The target is the PqqA binding protein from Pseudomonadota.

Target sequence: MIDMSQKPIVNRHVRLQWEPSQSSYVLLYPEGMVKLNVSASEILRECNGEHTVADICHTLQSRYPEAGSLHQDVCDFFSGAGDKGWTDFV

Starting nanobody, numbered sequentially along the chain: QVQLQESGGGLVQPGGSLRLSCAASGFTLRKYYLSWVRQAPGEGREWVSSINGILAAKYYADSVKGRFTIARDNVKNTLYLLMDSLKSDDTAVYYCARNEYVVEDTSWGQGTQVTVSS

Folding the sequences together gives this model.
Amino acid sequence: MIDMSQKPIVNRHVRLQWEPSQSSYVLLYPEGMVKLNVSASEILRECNGEHTVADICHTLQSRYPEAGSLHQDVCDFFSGAGDKGWTDFV
Amino acid sequence: QVQLQESGGGLVQPGGSLRLSCAASGFTLRKYYLSWVRQAPGEGREWVSSINGILAAKYYADSVKGRFTIARDNVKNTLYLLMDSLKSDDTAVYYCARNEYVVEDTSWGQGTQVTVSS
Repeated sequence: MIDMSQKPIVNRHVRLQWEPSQSSYVLLYPEGMVKLNVSASEILRECNGEHTVADICHTLQSRYPEAGSLHQDVCDFFSGAGDKGWTDFV
Repeated sequence: QVQLQESGGGLVQPGGSLRLSCAASGFTLRKYYLSWVRQAPGEGREWVSSINGILAAKYYADSVKGRFTIARDNVKNTLYLLMDSLKSDDTAVYYCARNEYVVEDTSWGQGTQVTVSS
């Protein structure tokens, strides 16, 4: 269960990178890479270890005022991202 | 099982309008990144429009901006593409697609043909 006060960070052995040839962000791992959709990349771009999950929801809500309440969707994202080894918490 | 079923294609004259539908089953549209992608004969796939289910943001290719509108109906679990001011260059098979976070995990429908001809 994700606590809203936790501070997510992109995992040390994973790199979030803009890929101009694909006009998208990718995640690079030792064994390969995946291309992210905009949902995933917008959330991961906020994951620098300095923002709480609550802060990230507030930032995205401000950027996307039509989104409604984001906290459950963002928490669900971090649960899945943690399972995939994309993110950790400081 | 995830399924996407497009409908609403057809033959239309230039300047005309059409509404495409994509009925979804096996998942709820709300949280997914949903896209319309088209493919003209002998061409590669061209991204048309997307809606970010989580963030509710809508995105359009420059070639369709101002003419096409992406929309969803969460009660009917259906994605729409409203196409106005159609041109011959819009002739293509139109596919709907979804993914949760990773483009490589995209699920595709079977497509619906749109033909714009005088």

All structures and binding effects described here are computed rather than measured.

## Variant 1: K31S

The starting nanobody is the template, the design to which each mutation is applied and compared. K31S shortens Lys31 in its CDR1, which only grazes target Asp73. With this mutation, the binder likely ranks far below the template. No reliable bound structure emerges. So slight a contact hardly explains the loss, though lysine's attraction to nearby acidic residues may matter.

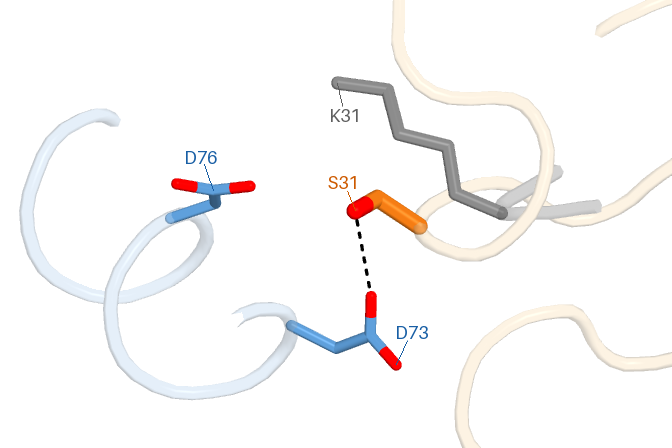
K31S near target Asp73 and Asp76, with the old side chain gray, the new one orange and target residues blue. Here and below, any dashes link polar atoms that lie close in one sampled model; the text counts only contacts that most of the models share.

## Variant 2: N52R

N52R replaces Asn52 in CDR2, which hydrogen-bonds to and rests against Ser39 in a target helix. The predicted outcome for target engagement is a large loss. The variant cannot be placed with confidence, perhaps because arginine is too long for this close polar contact.

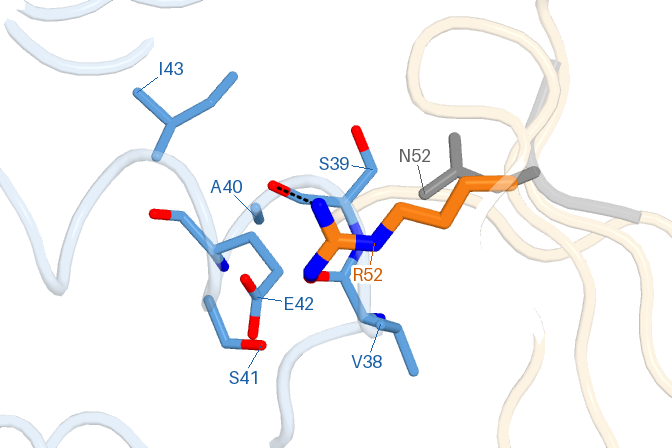
N52R beside target residues Val38 through Ile43.

## Variant 3: K31G

K31G removes the binder's Lys31 side chain, with its glancing contact to target Asp73. The mutation is worth a look because it is predicted to impair binding severely. The bound arrangement is uncertain. Glycine and serine both discard a positive charge, a plausible common cause.

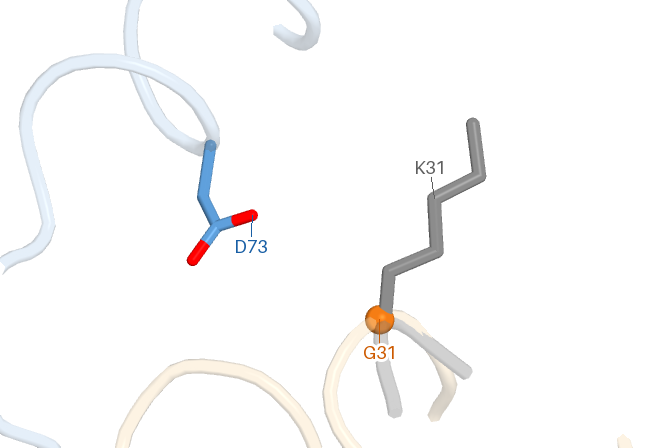
K31G near target Asp73.

## Variant 4: A56Y

A56Y enlarges Ala56 in CDR2, which lies against Glu66 in a target loop. With tyrosine here, the binder likely ranks above the template, and this variant becomes the new template. Tyr56 touches the same glutamate, and its ring presumably covers more of that side chain than a methyl group can.

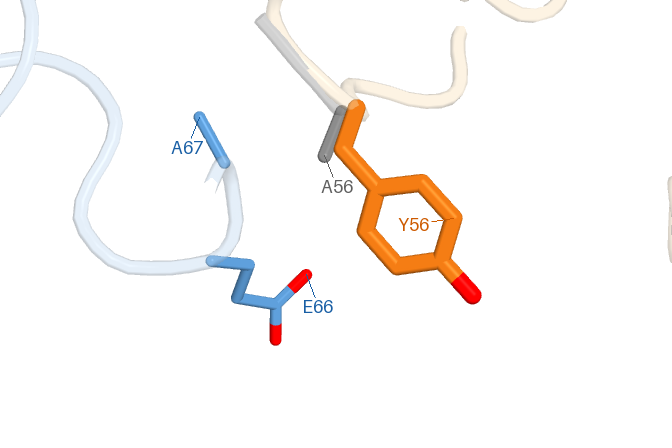
A56Y beside target Glu66 and Ala67.

## Variant 5: L55Y

L55Y changes Leu55 in CDR2, which nestles among target Glu42, Tyr64 and Leu70. The computed result is much poorer engagement. Yet Tyr55 hydrogen-bonds to target Glu42 and the Ser39 backbone and touches Ser39, Leu60, Tyr64 and Leu70, while binder Tyr59 reaches target Val38. These contacts do not explain the loss; burying a bulkier, more polar group may cost more than it returns.

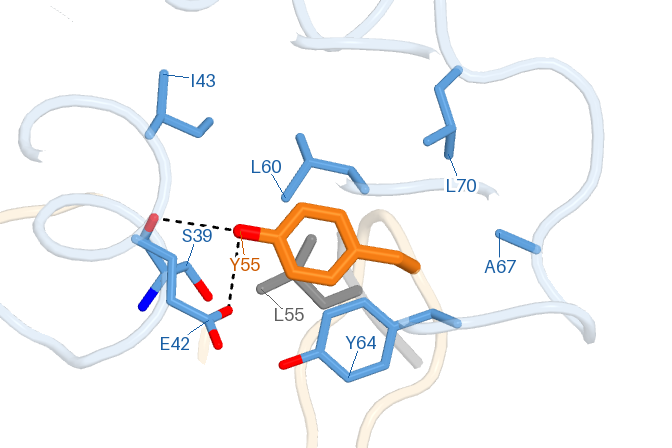
L55Y among target Ser39, Glu42, Leu60, Tyr64 and Leu70.

## Variant 6: Y101M

Y101M replaces Tyr101 in CDR3, which shares a backbone hydrogen bond with target Asn37 and packs against Ala40, Phe77 and Trp86. This mutation deserves attention because it greatly weakens predicted binding. Modelling finds no convincing complex. Flexible methionine probably cannot match a flat ring against this aromatic patch.

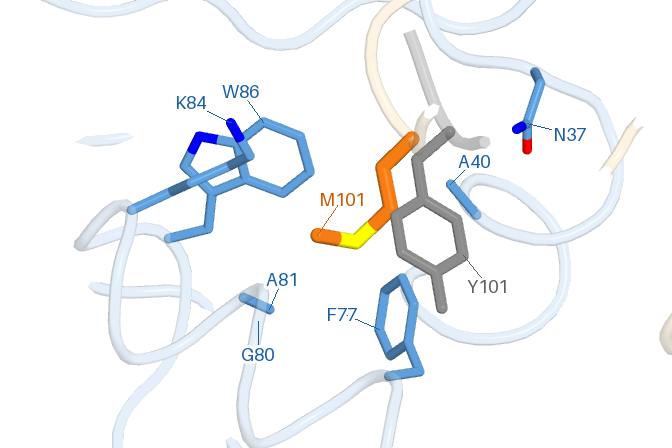
Y101M with target Asn37, Ala40, Phe77 and Trp86.

## Variant 7: Y101S

Y101S puts a small polar residue where the same binder ring meets target Ala40, Phe77 and Trp86. With serine, the binder likely falls far below the template. Its placement is unresolved. Serine retains a hydroxyl, which suggests that the ring is the missing ingredient.

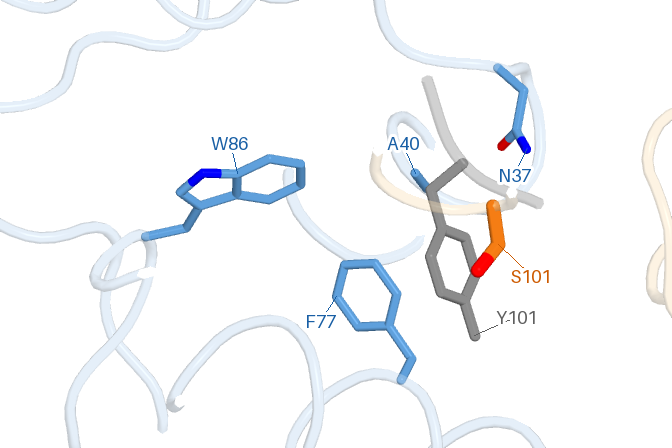
Y101S facing target Asn37, Ala40, Phe77 and Trp86.

## Variant 8: I54K

I54K introduces a positive charge at Ile54 in CDR2, which leans on Asp73 in a target helix. The expected effect on engagement is a steep decline. No dependable binding mode appears. Although lysine beside aspartate looks attractive, this position may need nonpolar packing instead.

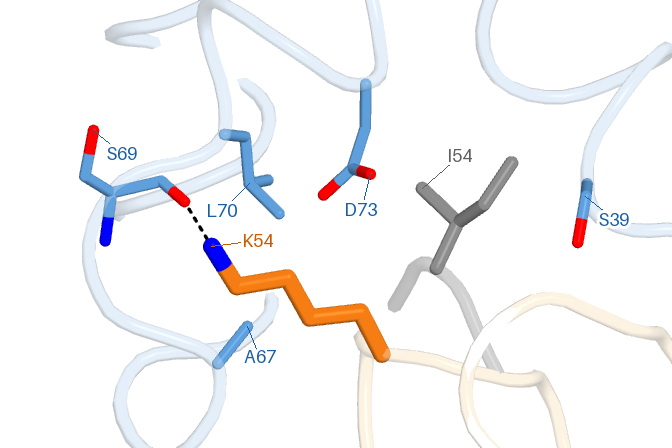
I54K near target Ser39, Leu70 and Asp73.

## Variant 9: I54N

I54N swaps the same binder isoleucine, next to target Asp73, for a neutral amide of similar size. The mutation is instructive because it sharply impairs modelled binding. Its contacts cannot be assigned reliably. Together with lysine, it suggests that polar side chains suit this position poorly.

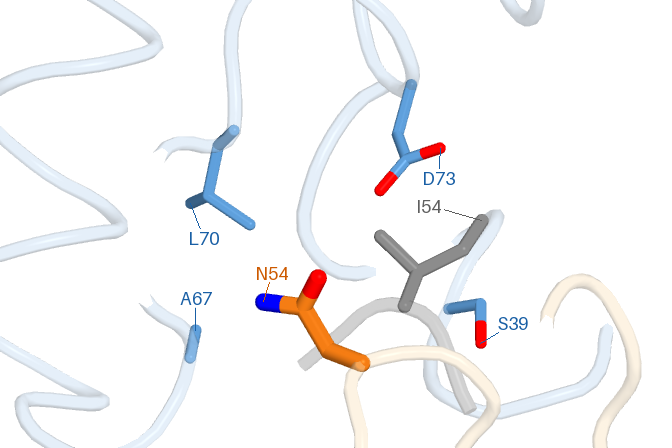
I54N laid onto the template's pose, with target Ser39, Ala67, Leu70 and Asp73.

## Variant 10: N52D

N52D makes binder Asn52, the hydrogen-bond partner of target Ser39, acidic with little change in shape. With aspartate, the binder likely outranks the template and so replaces it, carrying A56Y along.

Asp52 keeps the old contacts and adds a hydrogen bond to the Ser39 backbone. Binder Ile54 and Leu55 also meet Ser39, and Leu55 trades target Leu70 for Val38. A short carboxylate readily accepts hydrogen bonds from backbone amides near the start of a helix, which may explain the contrast with arginine.

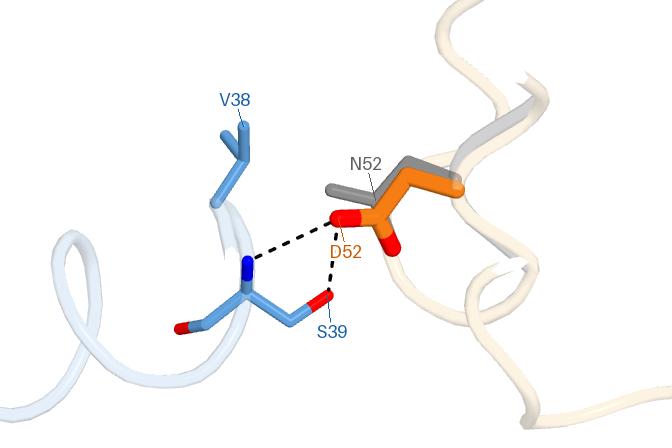
N52D beside target Val38 and Ser39.

## Variant 11: E104T

E104T shortens Glu104 in CDR3, which lies along Val34 and Lys35 in a target strand and hydrogen-bonds to the Lys35 backbone. The predicted outcome for engagement is a major loss. Thr104 makes no lasting target contact, and binder Leu55 loses target Val38. Threonine probably lacks the reach to hold the strand.

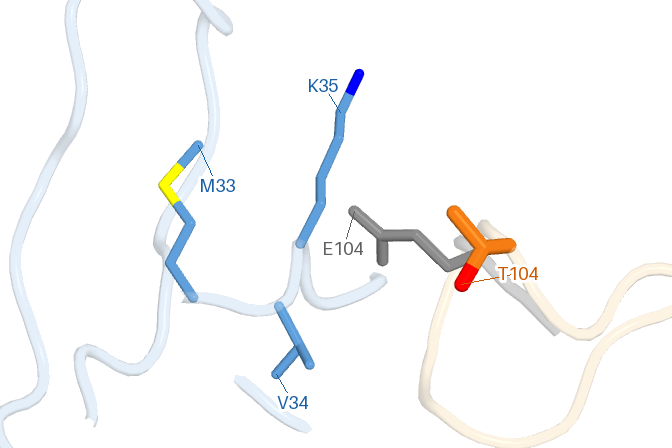
E104T alongside target Met33, Val34 and Lys35.

## Variant 12: Y101I

Y101I substitutes a branched hydrocarbon for the binder ring that contacts target Ala40, Phe77 and Trp86. It merits a look because computed binding drops steeply. No trustworthy complex results. As with methionine, hydrophobicity alone seems insufficient without tyrosine's size and shape.

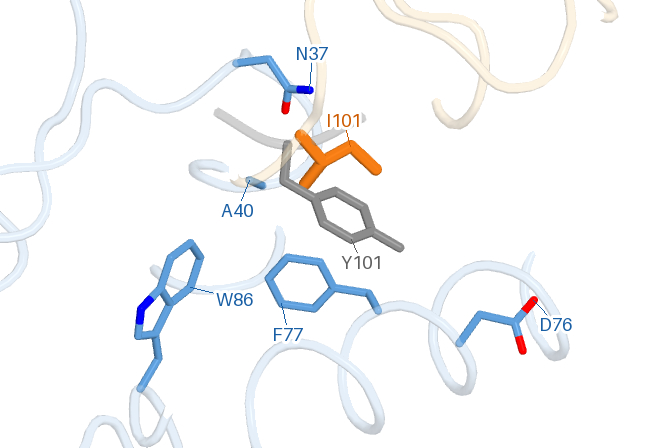
Y101I near target Asn37, Ala40, Asp76, Phe77 and Trp86.

## Variant 13: E100K

E100K reverses the charge of Glu100 in CDR3, whose backbone hydrogen-bonds to target Asn37. With lysine, the binder likely ranks above the template, so E100K joins A56Y and N52D in the new template. The backbone bond persists, while binder Tyr101 loses contact with target Trp86. These contacts do not account for the gain, which may reflect better charge matching with an acidic target surface.

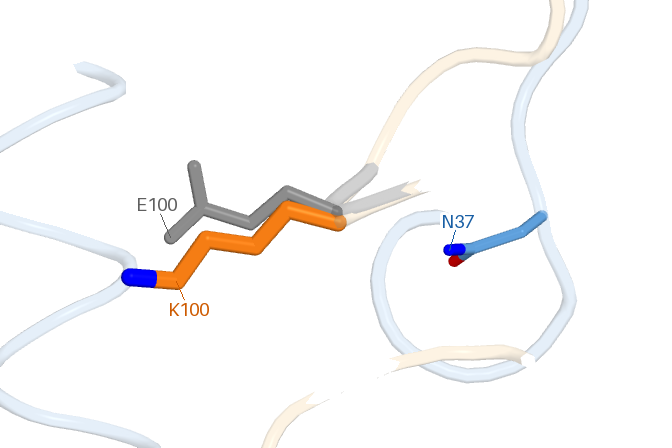
E100K beside target Asn37.

## Variant 14: Y33E

Y33E places an acid at Tyr33 in CDR1, which covers target Asn37 and Val38. The modelled consequence for engagement is a large loss. Glu33 touches only Asn37, although binder Tyr101 regains target Trp86. A carboxylate is probably a poor substitute for a ring against nonpolar Val38.

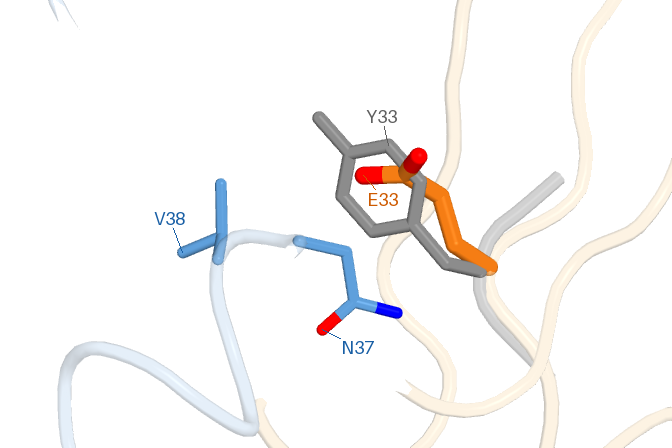
Y33E next to target Asn37 and Val38.

## Variant 15: R30N

R30N neutralizes Arg30 in CDR1, which forms a salt bridge with target Asp73. The mutation is worth examining because it leaves predicted binding about the same, and the template keeps arginine. Asn30 has no stable target contact, but binder Lys31 now packs against Asp73 and takes over the salt bridge, apparently compensating.

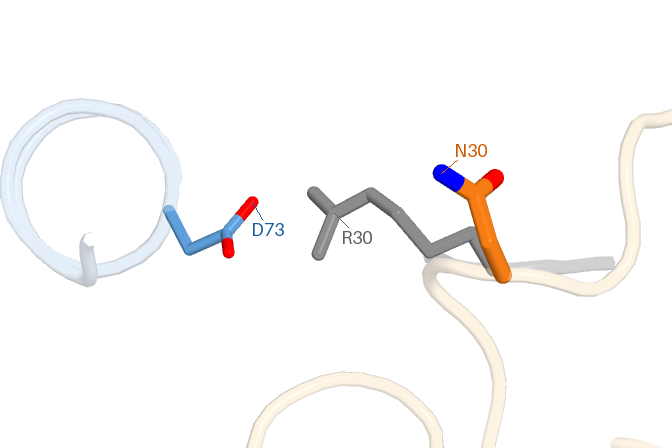
R30N near target Asp73.

## Variant 16: I54M

I54M exchanges binder Ile54, resting on target Asp73, for an unbranched nonpolar residue. With methionine, the binder likely ranks alongside the template, which stays unchanged. Met54 touches target Ser39, Ile43 and Asp73, while binder Leu55 loses Ser39. Set against lysine and asparagine, this suggests that nonpolar character matters more than exact shape.

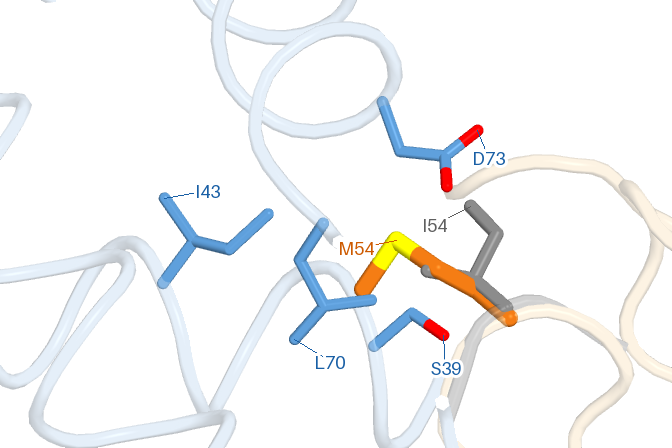
I54M among target Ser39, Ile43, Leu70 and Asp73.

## Variant 17: V103I

V103I extends Val103 in CDR3, which touches target Lys35 and pairs with it backbone to backbone. The predicted outcome for engagement is essentially no change, so the template retains valine. Ile103 keeps these contacts and also reaches target Leu36 and Asn37. The backbone bond, available to either residue, may be the main contribution.

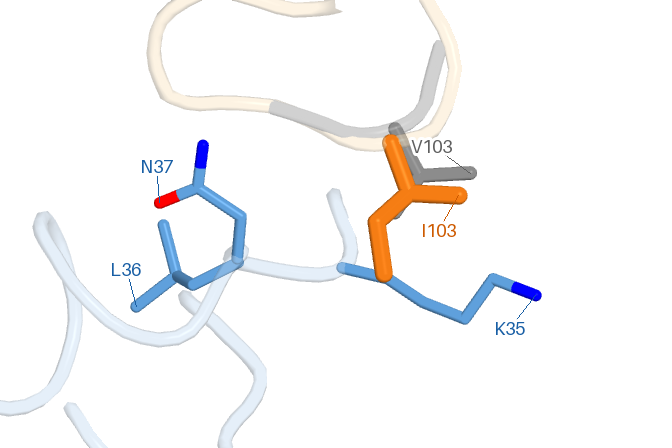
V103I along target Lys35, Leu36 and Asn37.

## What the target favors

The highest-ranked design combines N52D, A56Y and E100K. It is predicted to bind far better than the starting nanobody, and its interface is modelled with confidence.

Final sequence: QVQLQESGGGLVQPGGSLRLSCAASGFTLRKYYLSWVRQAPGEGREWVSSIDGILYAKYYADSVKGRFTIARDNVKNTLYLLMDSLKSDDTAVYYCARNKYVVEDTSWGQGTQVTVSS

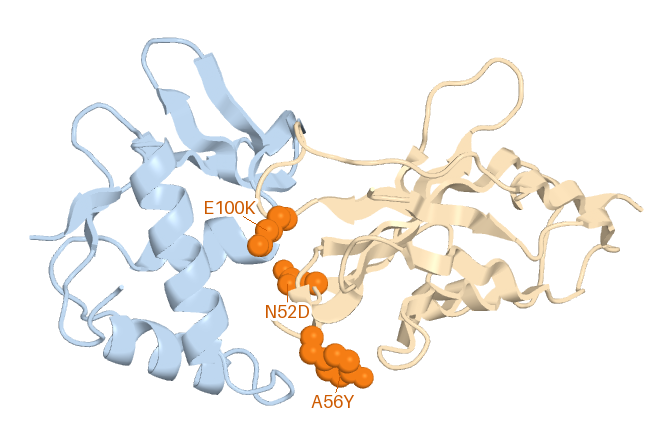
The final complex, with the target pale blue, the binder pale orange and the side chains changed by N52D, A56Y and E100K as orange spheres.

In CDR3, the predictions favor Tyr101 against target Ala40 and Phe77, backbone pairing with target Lys35 and Asn37, and a glutamate at 104 that reaches the target strand. Lysine is preferred to glutamate at binder position 100, while 103 accepts valine or isoleucine.

In CDR2, they favor a short acid at 52 facing target Ser39, nonpolar isoleucine or methionine at 54, leucine at 55, and tyrosine at 56 against target Glu66. In CDR1, they favor Tyr33 over target Val38 and a positive charge near target Asp73, with binder Lys31 apparently harder to replace than Arg30.

The predictions argue against removing the binder's rings at 33 and 101, shortening 31 or 104, making 54 polar, or introducing bulky arginine at 52 or tyrosine at 55. Extra contacts alone do not ensure better predicted binding.